A tryptophan in a Cys-Gly-Trp-Cys motif is the most distinctive residue of this site on our target, a thioredoxin domain-containing protein. Its indole ring offers both a broad nonpolar face and a hydrogen-bond donor.

Target sequence: MMKGHLFRTVVAMSLLLLVQSTQARAGPATATEDGRVRGRADAPITLIEYSDFTCGWCVKFFQATWPRLQAKYIDTGKVRFIYRDYPRADQGVGVEAAVAARCAGAQGRYWPMHDRLFSQGGRLDAGSFKGYAKAIGLDQTAFAKCFDERQYLESIFQDRQEANRWGFHGTPGFILTRTVGGPTEKEPAIAIPGAVPFEEFAEEIDRLLATGPRSQGEPTEPHGSTALAQNSQFIIH

Starting minibinder, 69 residues: MRRIDYDEYMRRLREAPYPEHRRKIVVVDGRTYYFNISAVDEDGIAIVEVVTDDGDIYYFEADYRNFRR

Structure prediction before any mutation:
Amino acid sequence: MMKGHLFRTVVAMSLLLLVQSTQARAGPATATEDGRVRGRADAPITLIEYSDFTCGWCVKFFQATWPRLQAKYIDTGKVRFIYRDYPRADQGVGVEAAVAARCAGAQGRYWPMHDRLFSQGGRLDAGSFKGYAKAIGLDQTAFAKCFDERQYLESIFQDRQEANRWGFHGTPGFILTRTVGGPTEKEPAIAIPGAVPFEEFAEEIDRLLATGPRSQGEPTEPHGSTALAQNSQFIIH
Amino acid sequence: MRRIDYDEYMRRLREAPYPEHRRKIVVVDGRTYYFNISAVDEDGIAIVEVVTDDGDIYYFEADYRNFRR
């Protein structure tokens, strides 16, 4: 009887299933950012860009500054990067680009679409977005439904309202803060209004890394002053 | 203002010093136009990105004195 061989085969298959069931899973924190976070979730510093895919200064940032930021800070786990929508108009190709990126994000492909859209910038046209979805391997039927229904439009304009509340008057705008325990009245968020050179980002990031708490701690929230009233940390251009 | 294309606008924008913030909003016959004034050269010629309320985008070069009111 082949009982010993069958028993070994069953045990081996059970061990494979146990190994698969014990594999680590991605934490739920990344799901709350709807796929618009790049870099390690536990990075000590968060950089948020409020941006428009068709804005020339936003394209210049993406082409001239972003590669150095990504290599030095995002790929090394020091900064996590968040993209938020800041379309300059209520309709048109800039809004459609934002919808396309969000619809790609619904399929786990936000950043491939984001990067492709910025590669086109002001050359984007209304007929191109479904072609970009095909080029990055999306489910075409799901993308077309999401895009044609303008899914995420309310969330896109909520991002814009958030950018307006920071006092940005153009694109891009950036917020730099500690990931855990920030911003506070003692250490307010740093607002960077525009596509400044890499060195200005690096100066602020390096200062936070040199002086800040460890990214793993649960800080006590300090009180005694208003963090928003300390917006004087804005970079003046 | 003389119209330029996107490639010319971006070529000049890539060479530009980092921004002096000169955004103007103009309303003509109920339509809103957002002017982003960039890259004023030594002769006072700016490159300008204009966004309409419909989301159309146009690029120009213009004498910067036209924006002083």

Each round mutates the binder and compares the result with the best design so far. All structures and outcomes here come from computation, not measurement.

Round 1 makes V27T, and the predicted effect is positive. This position in the binder's first strand has no steady target contact as either valine or the more polar threonine. Binder Arg23 even loses its hydrogen bond to the backbone of target His169, so the contacts do not explain the gain. V27T is carried forward.

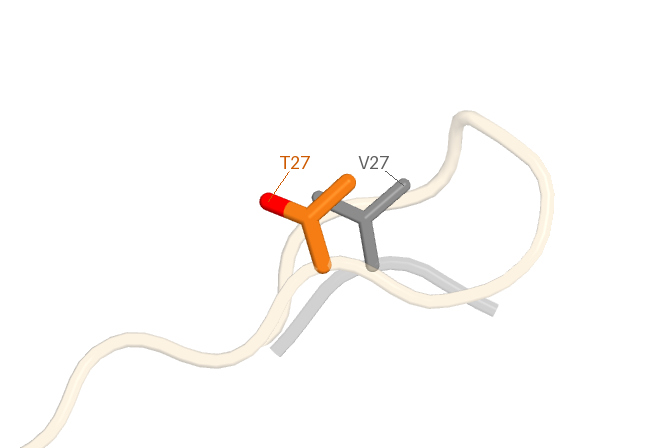
V27T has no target residue near enough to draw; close-ups show old side chains in gray, new ones in orange and target residues in blue. Throughout, dashed lines are the polar contacts of just the one model drawn; a bond that most other predictions lack is treated as absent in the text.

In round 2, H21D is predicted to diminish binding. The loop histidine rests against target Trp57, whereas aspartate finds no lasting partner. The binder shifts and its Pro19 meets Trp57, apparently without making up for the lost ring contact. Histidine stays.

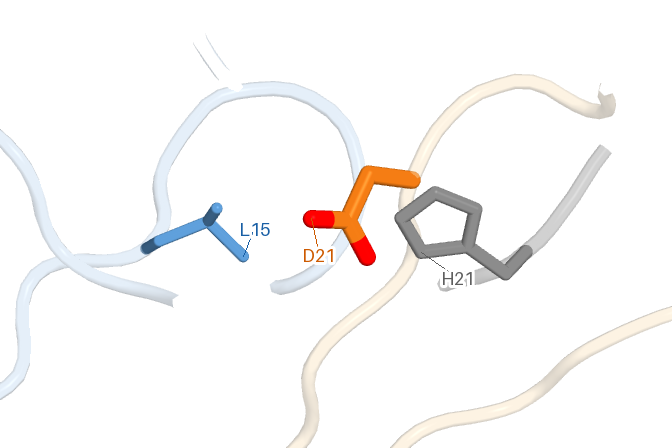
H21D with target Leu15, the old binder superimposed on the new pose.

Round 3 brings N36Y, which is predicted to boost binding. In the second strand, asparagine only grazes target Trp57, while tyrosine lies against target Arg88. Aromatic rings pair well with arginine's flat, charged group, which may explain the gain. The binder also repositions: its Pro19 picks up target Trp57, Gly194 and Ala195 as its Tyr18 leaves target Trp57, Lys60 and Ala195. N36Y is kept.

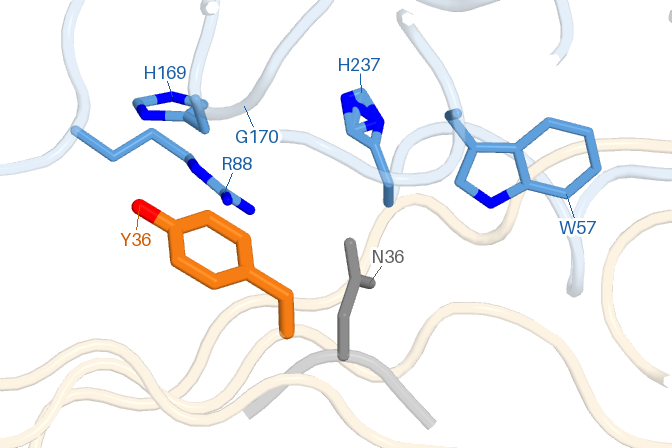
N36Y with target Trp57, Arg88, His169 and Gly170.

For R14M, in round 4, the predicted effect is negative. Both residues hydrogen-bond to target Lys60 through their backbone in the first helix, but methionine cannot reproduce arginine's hydrogen bond to target Gln63. Its added packing against Lys60 seems a poor exchange, and the binder keeps Arg14.

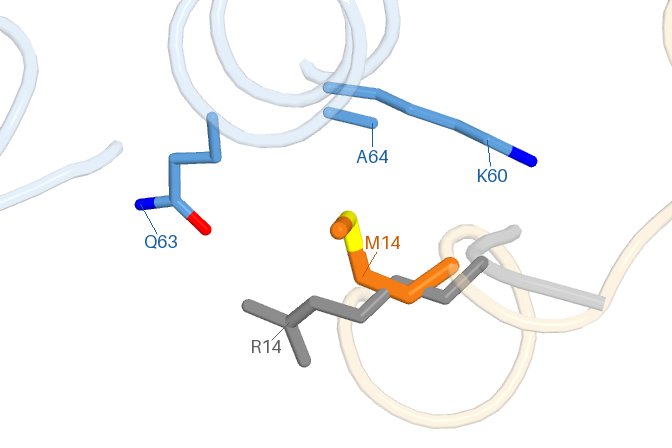
R14M beside target Lys60, Gln63 and Ala64.

Round 5 combines A16W/E49W and is predicted to diminish binding sharply. Beforehand, binder Ala16, in the loop, touches target Trp57 and bonds through its backbone to target Lys60. Binder Glu49, in the third strand, forms a salt bridge with target Arg88 and a hydrogen bond to the backbone of target Gly56. The mutant cannot be placed reliably, so crowding and lost charge are only possible causes, and neither mutation can be singled out. Both are dropped.

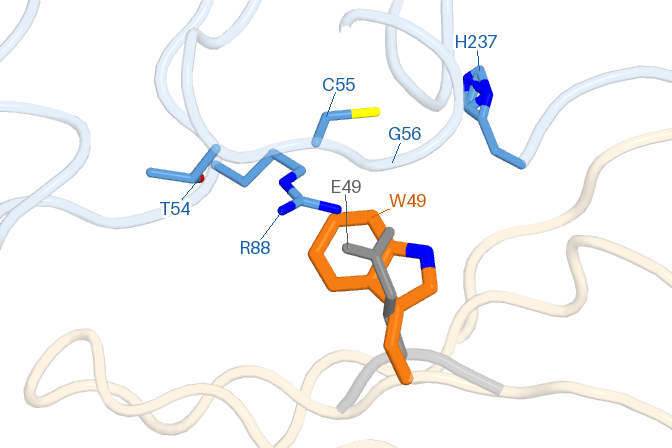
E49W overlaid on the earlier pose, with target Thr54, Cys55, Gly56 and Arg88.

Round 6 tries H21D on the V27T/N36Y design, and the predicted effect is strongly negative. Here histidine sits against target Pro193 and Ile236 and hydrogen-bonds to the Pro193 backbone. Aspartate merely brushes target Gly170, and the binder moves. In both settings tested, a short carboxylate appears unable to replace the ring's packing, so histidine remains.

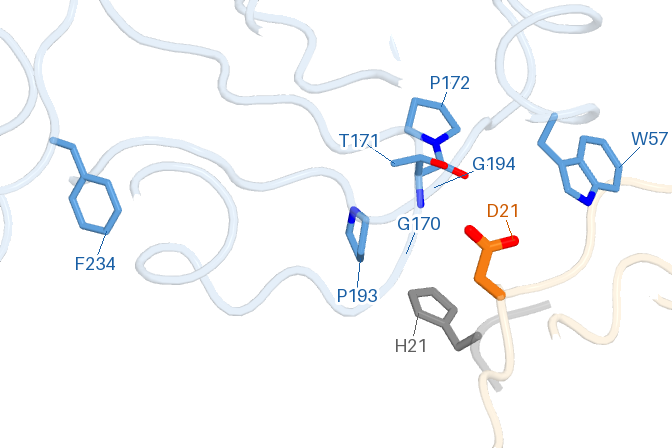
H21D among target Trp57, Gly170, Pro193 and Gly194.

With V51I in round 7, predicted binding is essentially unchanged. Either side chain at this third-strand position leans on target Arg88, and the extra carbon reaches no new partner. Valine is retained.

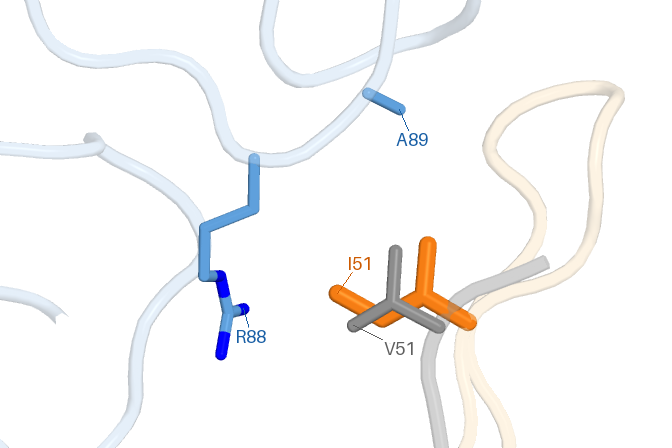
V51I next to target Arg88 and Ala89.

Round 8, L13R/R23E, has a large negative predicted effect. Binder Leu13, in the first helix, covers target Gly56 and Trp57, while binder Arg23, in the first strand, lies along target His169. No dependable bound arrangement emerges for the mutant. Putting charge into a nonpolar contact could be responsible, as could reversing the charge at position 23. Neither change is kept.

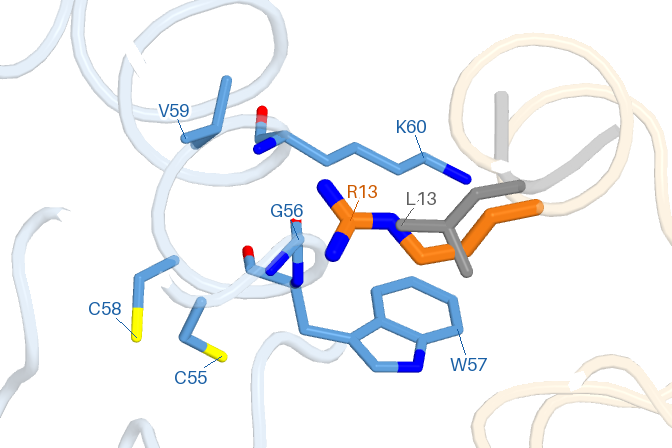
L13R overlaid on the earlier pose, with target Cys55 through Lys60.

In round 9, S38D is predicted to diminish binding. This second-strand position keeps its backbone hydrogen bond to target Trp57 and adds packing there. However, the pose changes, and despite some new contacts, binder Arg14, Ala16 and Pro19 lose links to target Lys60, Trp57 and Gly194, respectively. Those losses may outweigh the gains, and the mutant is set aside.

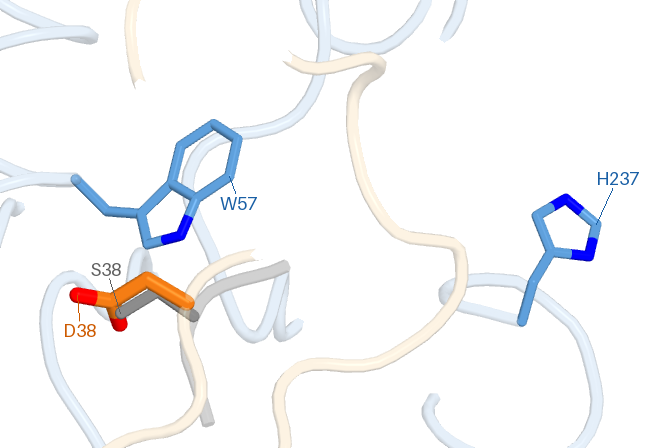
S38D with target Trp57 and His237.

The predicted effect of T52S, round 10, is neutral. Threonine and serine both just skim target Ala89 from the third strand, so the methyl group seems to matter little. Threonine stays.

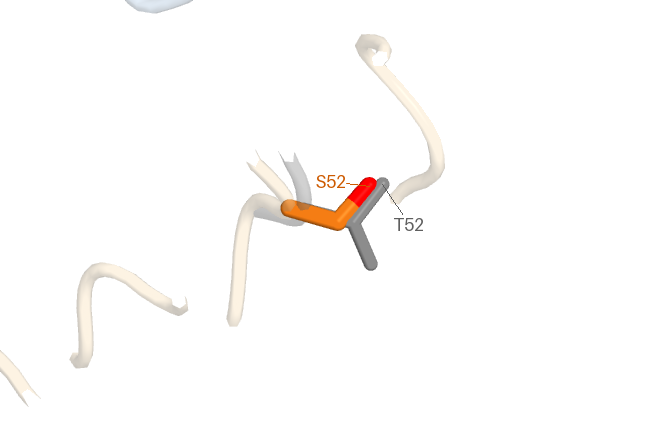
T52S, with no target residue close enough to show.

Round 11 introduces Y6W and leaves predicted binding about level. In the first helix, tyrosine contacts target Gly122 and Arg123 and hydrogen-bonds to the Gly122 backbone. Tryptophan gives up that bond but also spreads onto target Gly56, Val59 and Gly121. Broader packing may simply offset the lost bond, and the mutation is not adopted.

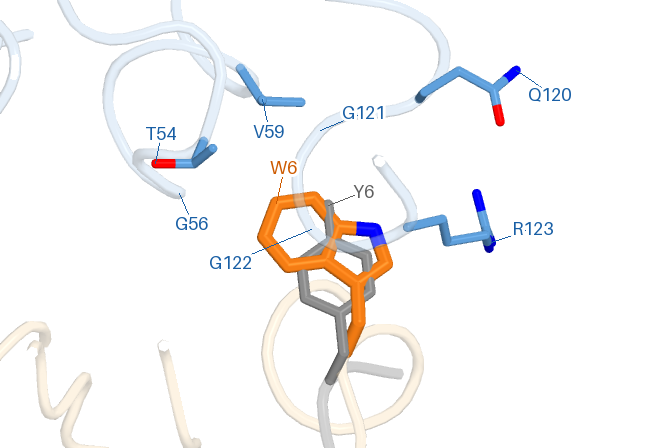
Y6W with target Gly56, Val59, Gly121, Gly122 and Arg123.

Y9N follows in round 12, with a negative predicted effect. This first-helix tyrosine has only a glancing contact with target Gly56, and asparagine makes no steady contact. Yet binder Arg14 loses hydrogen bonds to target Lys60 and Gln63, and binder His21 loses its bond to target Pro193. The ring may help position other binder residues, and it is retained.

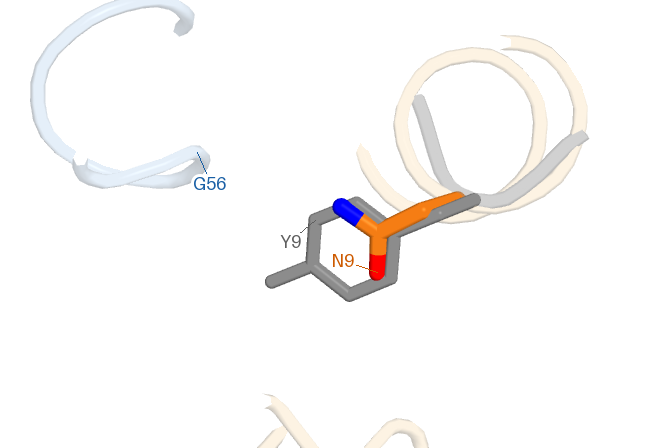
Y9N near target Gly56.

Round 13 combines P17K/S38D and is predicted to boost binding. In the loop, lysine settles against target Pro197, which proline scarcely reaches, while aspartate again adds packing with target Trp57. Binder His21 gains contact with target Phe168 and a hydrogen bond to the backbone of target His169, although binder Met10 leaves target Gly56 and Val59. Since S38D alone is unfavorable on the same design, P17K appears to make the difference, perhaps by freeing the loop from proline's constraint. Whether it would help without S38D is untested. Both are carried forward.

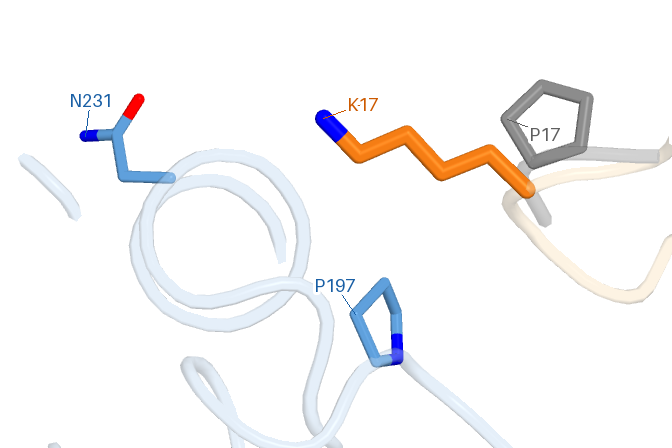
P17K with target Pro197 and Asn231.

For L13F, in round 14, the predicted effect is negative. Phenylalanine still covers target Gly56 and Trp57, but packing replaces the backbone hydrogen bond to target Lys60, and binder Lys17 loses target Pro197. The larger ring may seat the helix less well, so leucine stays.

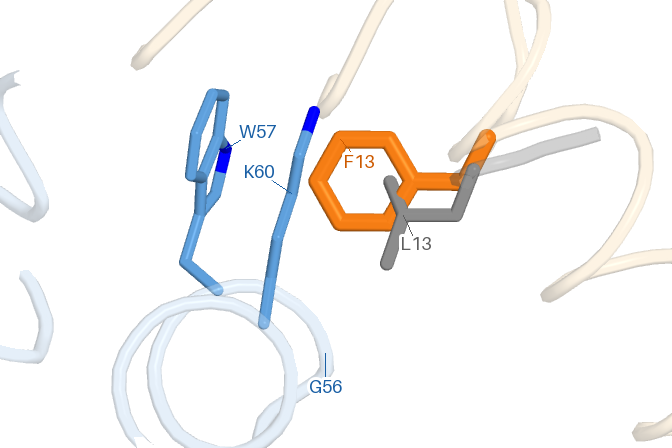
L13F with target Gly56, Trp57 and Lys60, the old binder superimposed on the new pose.

Round 15 makes Y18F/D38F, which is predicted to diminish binding greatly. Binder Tyr18, in the loop, touches target Pro197 and hydrogen-bonds to target Glu200; phenylalanine lacks the hydroxyl and holds neither. Binder Phe38 still meets target Trp57, but without the backbone hydrogen bond. Either loss could matter, and the pair is discarded.

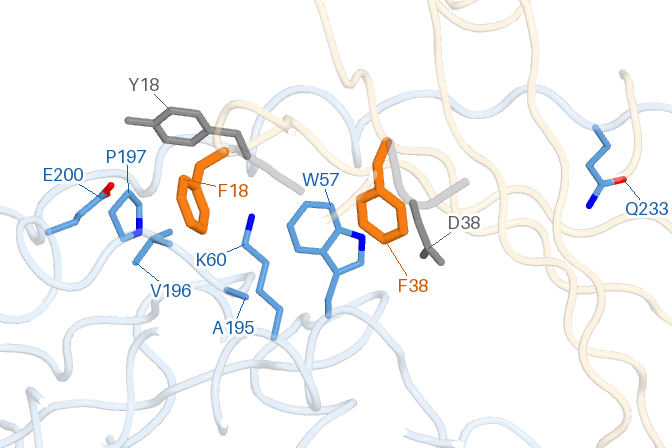
Y18F/D38F with target Trp57, Lys60, Pro197 and Glu200.

In round 16, R23W/G55K has a strongly negative predicted effect. Tryptophan stays against target His169 but loses the backbone-to-backbone hydrogen bond that arginine makes there. Binder His21 also loses its hold on target Phe168 and His169. In the fourth strand, glycine lightly touches target Ala89, Gln91 and Gly92, whereas lysine reaches target Ala126. Disruption around His169 is a plausible cause, but the mutations are not tested separately, and neither is kept.

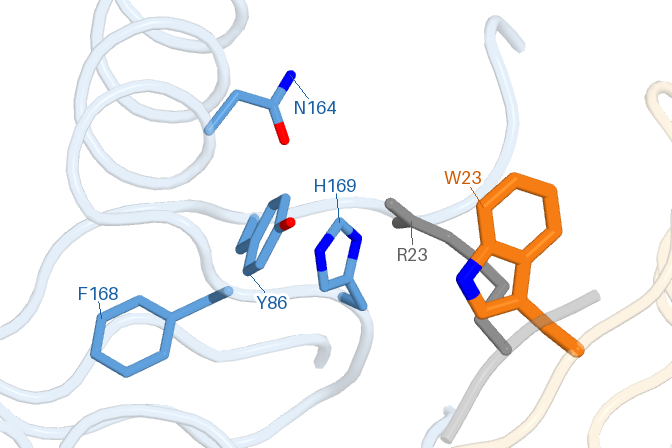
R23W with target Tyr86, Asn164, Phe168 and His169.

The best design overall comes from round 13 and carries P17K/V27T/N36Y/S38D. Together, these mutations are predicted to boost binding greatly over the start.

Final sequence: MRRIDYDEYMRRLREAKYPEHRRKIVTVDGRTYYFYIDAVDEDGIAIVEVVTDDGDIYYFEADYRNFRR

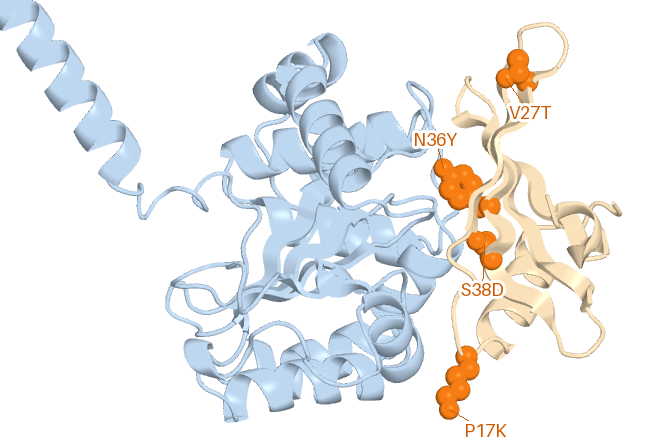
The final complex, with the target pale blue, the binder pale orange and the side chains of P17K/V27T/N36Y/S38D as orange spheres.

The predictions favor a binder that surrounds target Trp57 with compact side chains, here Leu13, Ala16, Pro19 and Asp38, while its backbone hydrogen-bonds to target Trp57 and Lys60. Aspartate at binder position 38 is favored only alongside Lys17. Target Arg88 appears to suit an aromatic neighbor, an acid and a branched nonpolar side chain, supplied by binder Tyr36, Glu49 and either valine or isoleucine at 51.

Rings that can also hydrogen-bond carry much of the remaining modelled interface: binder His21 bonds to the target backbone at His169, Gly170, Pro193 and Gly194, and binder Tyr18 pairs with target Glu200. The predictions also favor keeping binder Tyr9, Arg14 and Thr27, while positions 6 and 52 tolerate conservative changes. They disfavor aspartate at binder position 21 and phenylalanine at 13. Large aromatics at 16, 23, 38 or 49, phenylalanine at 18, and new or reversed charges at 13, 23 or 55 also look risky, though that evidence comes only from paired mutations.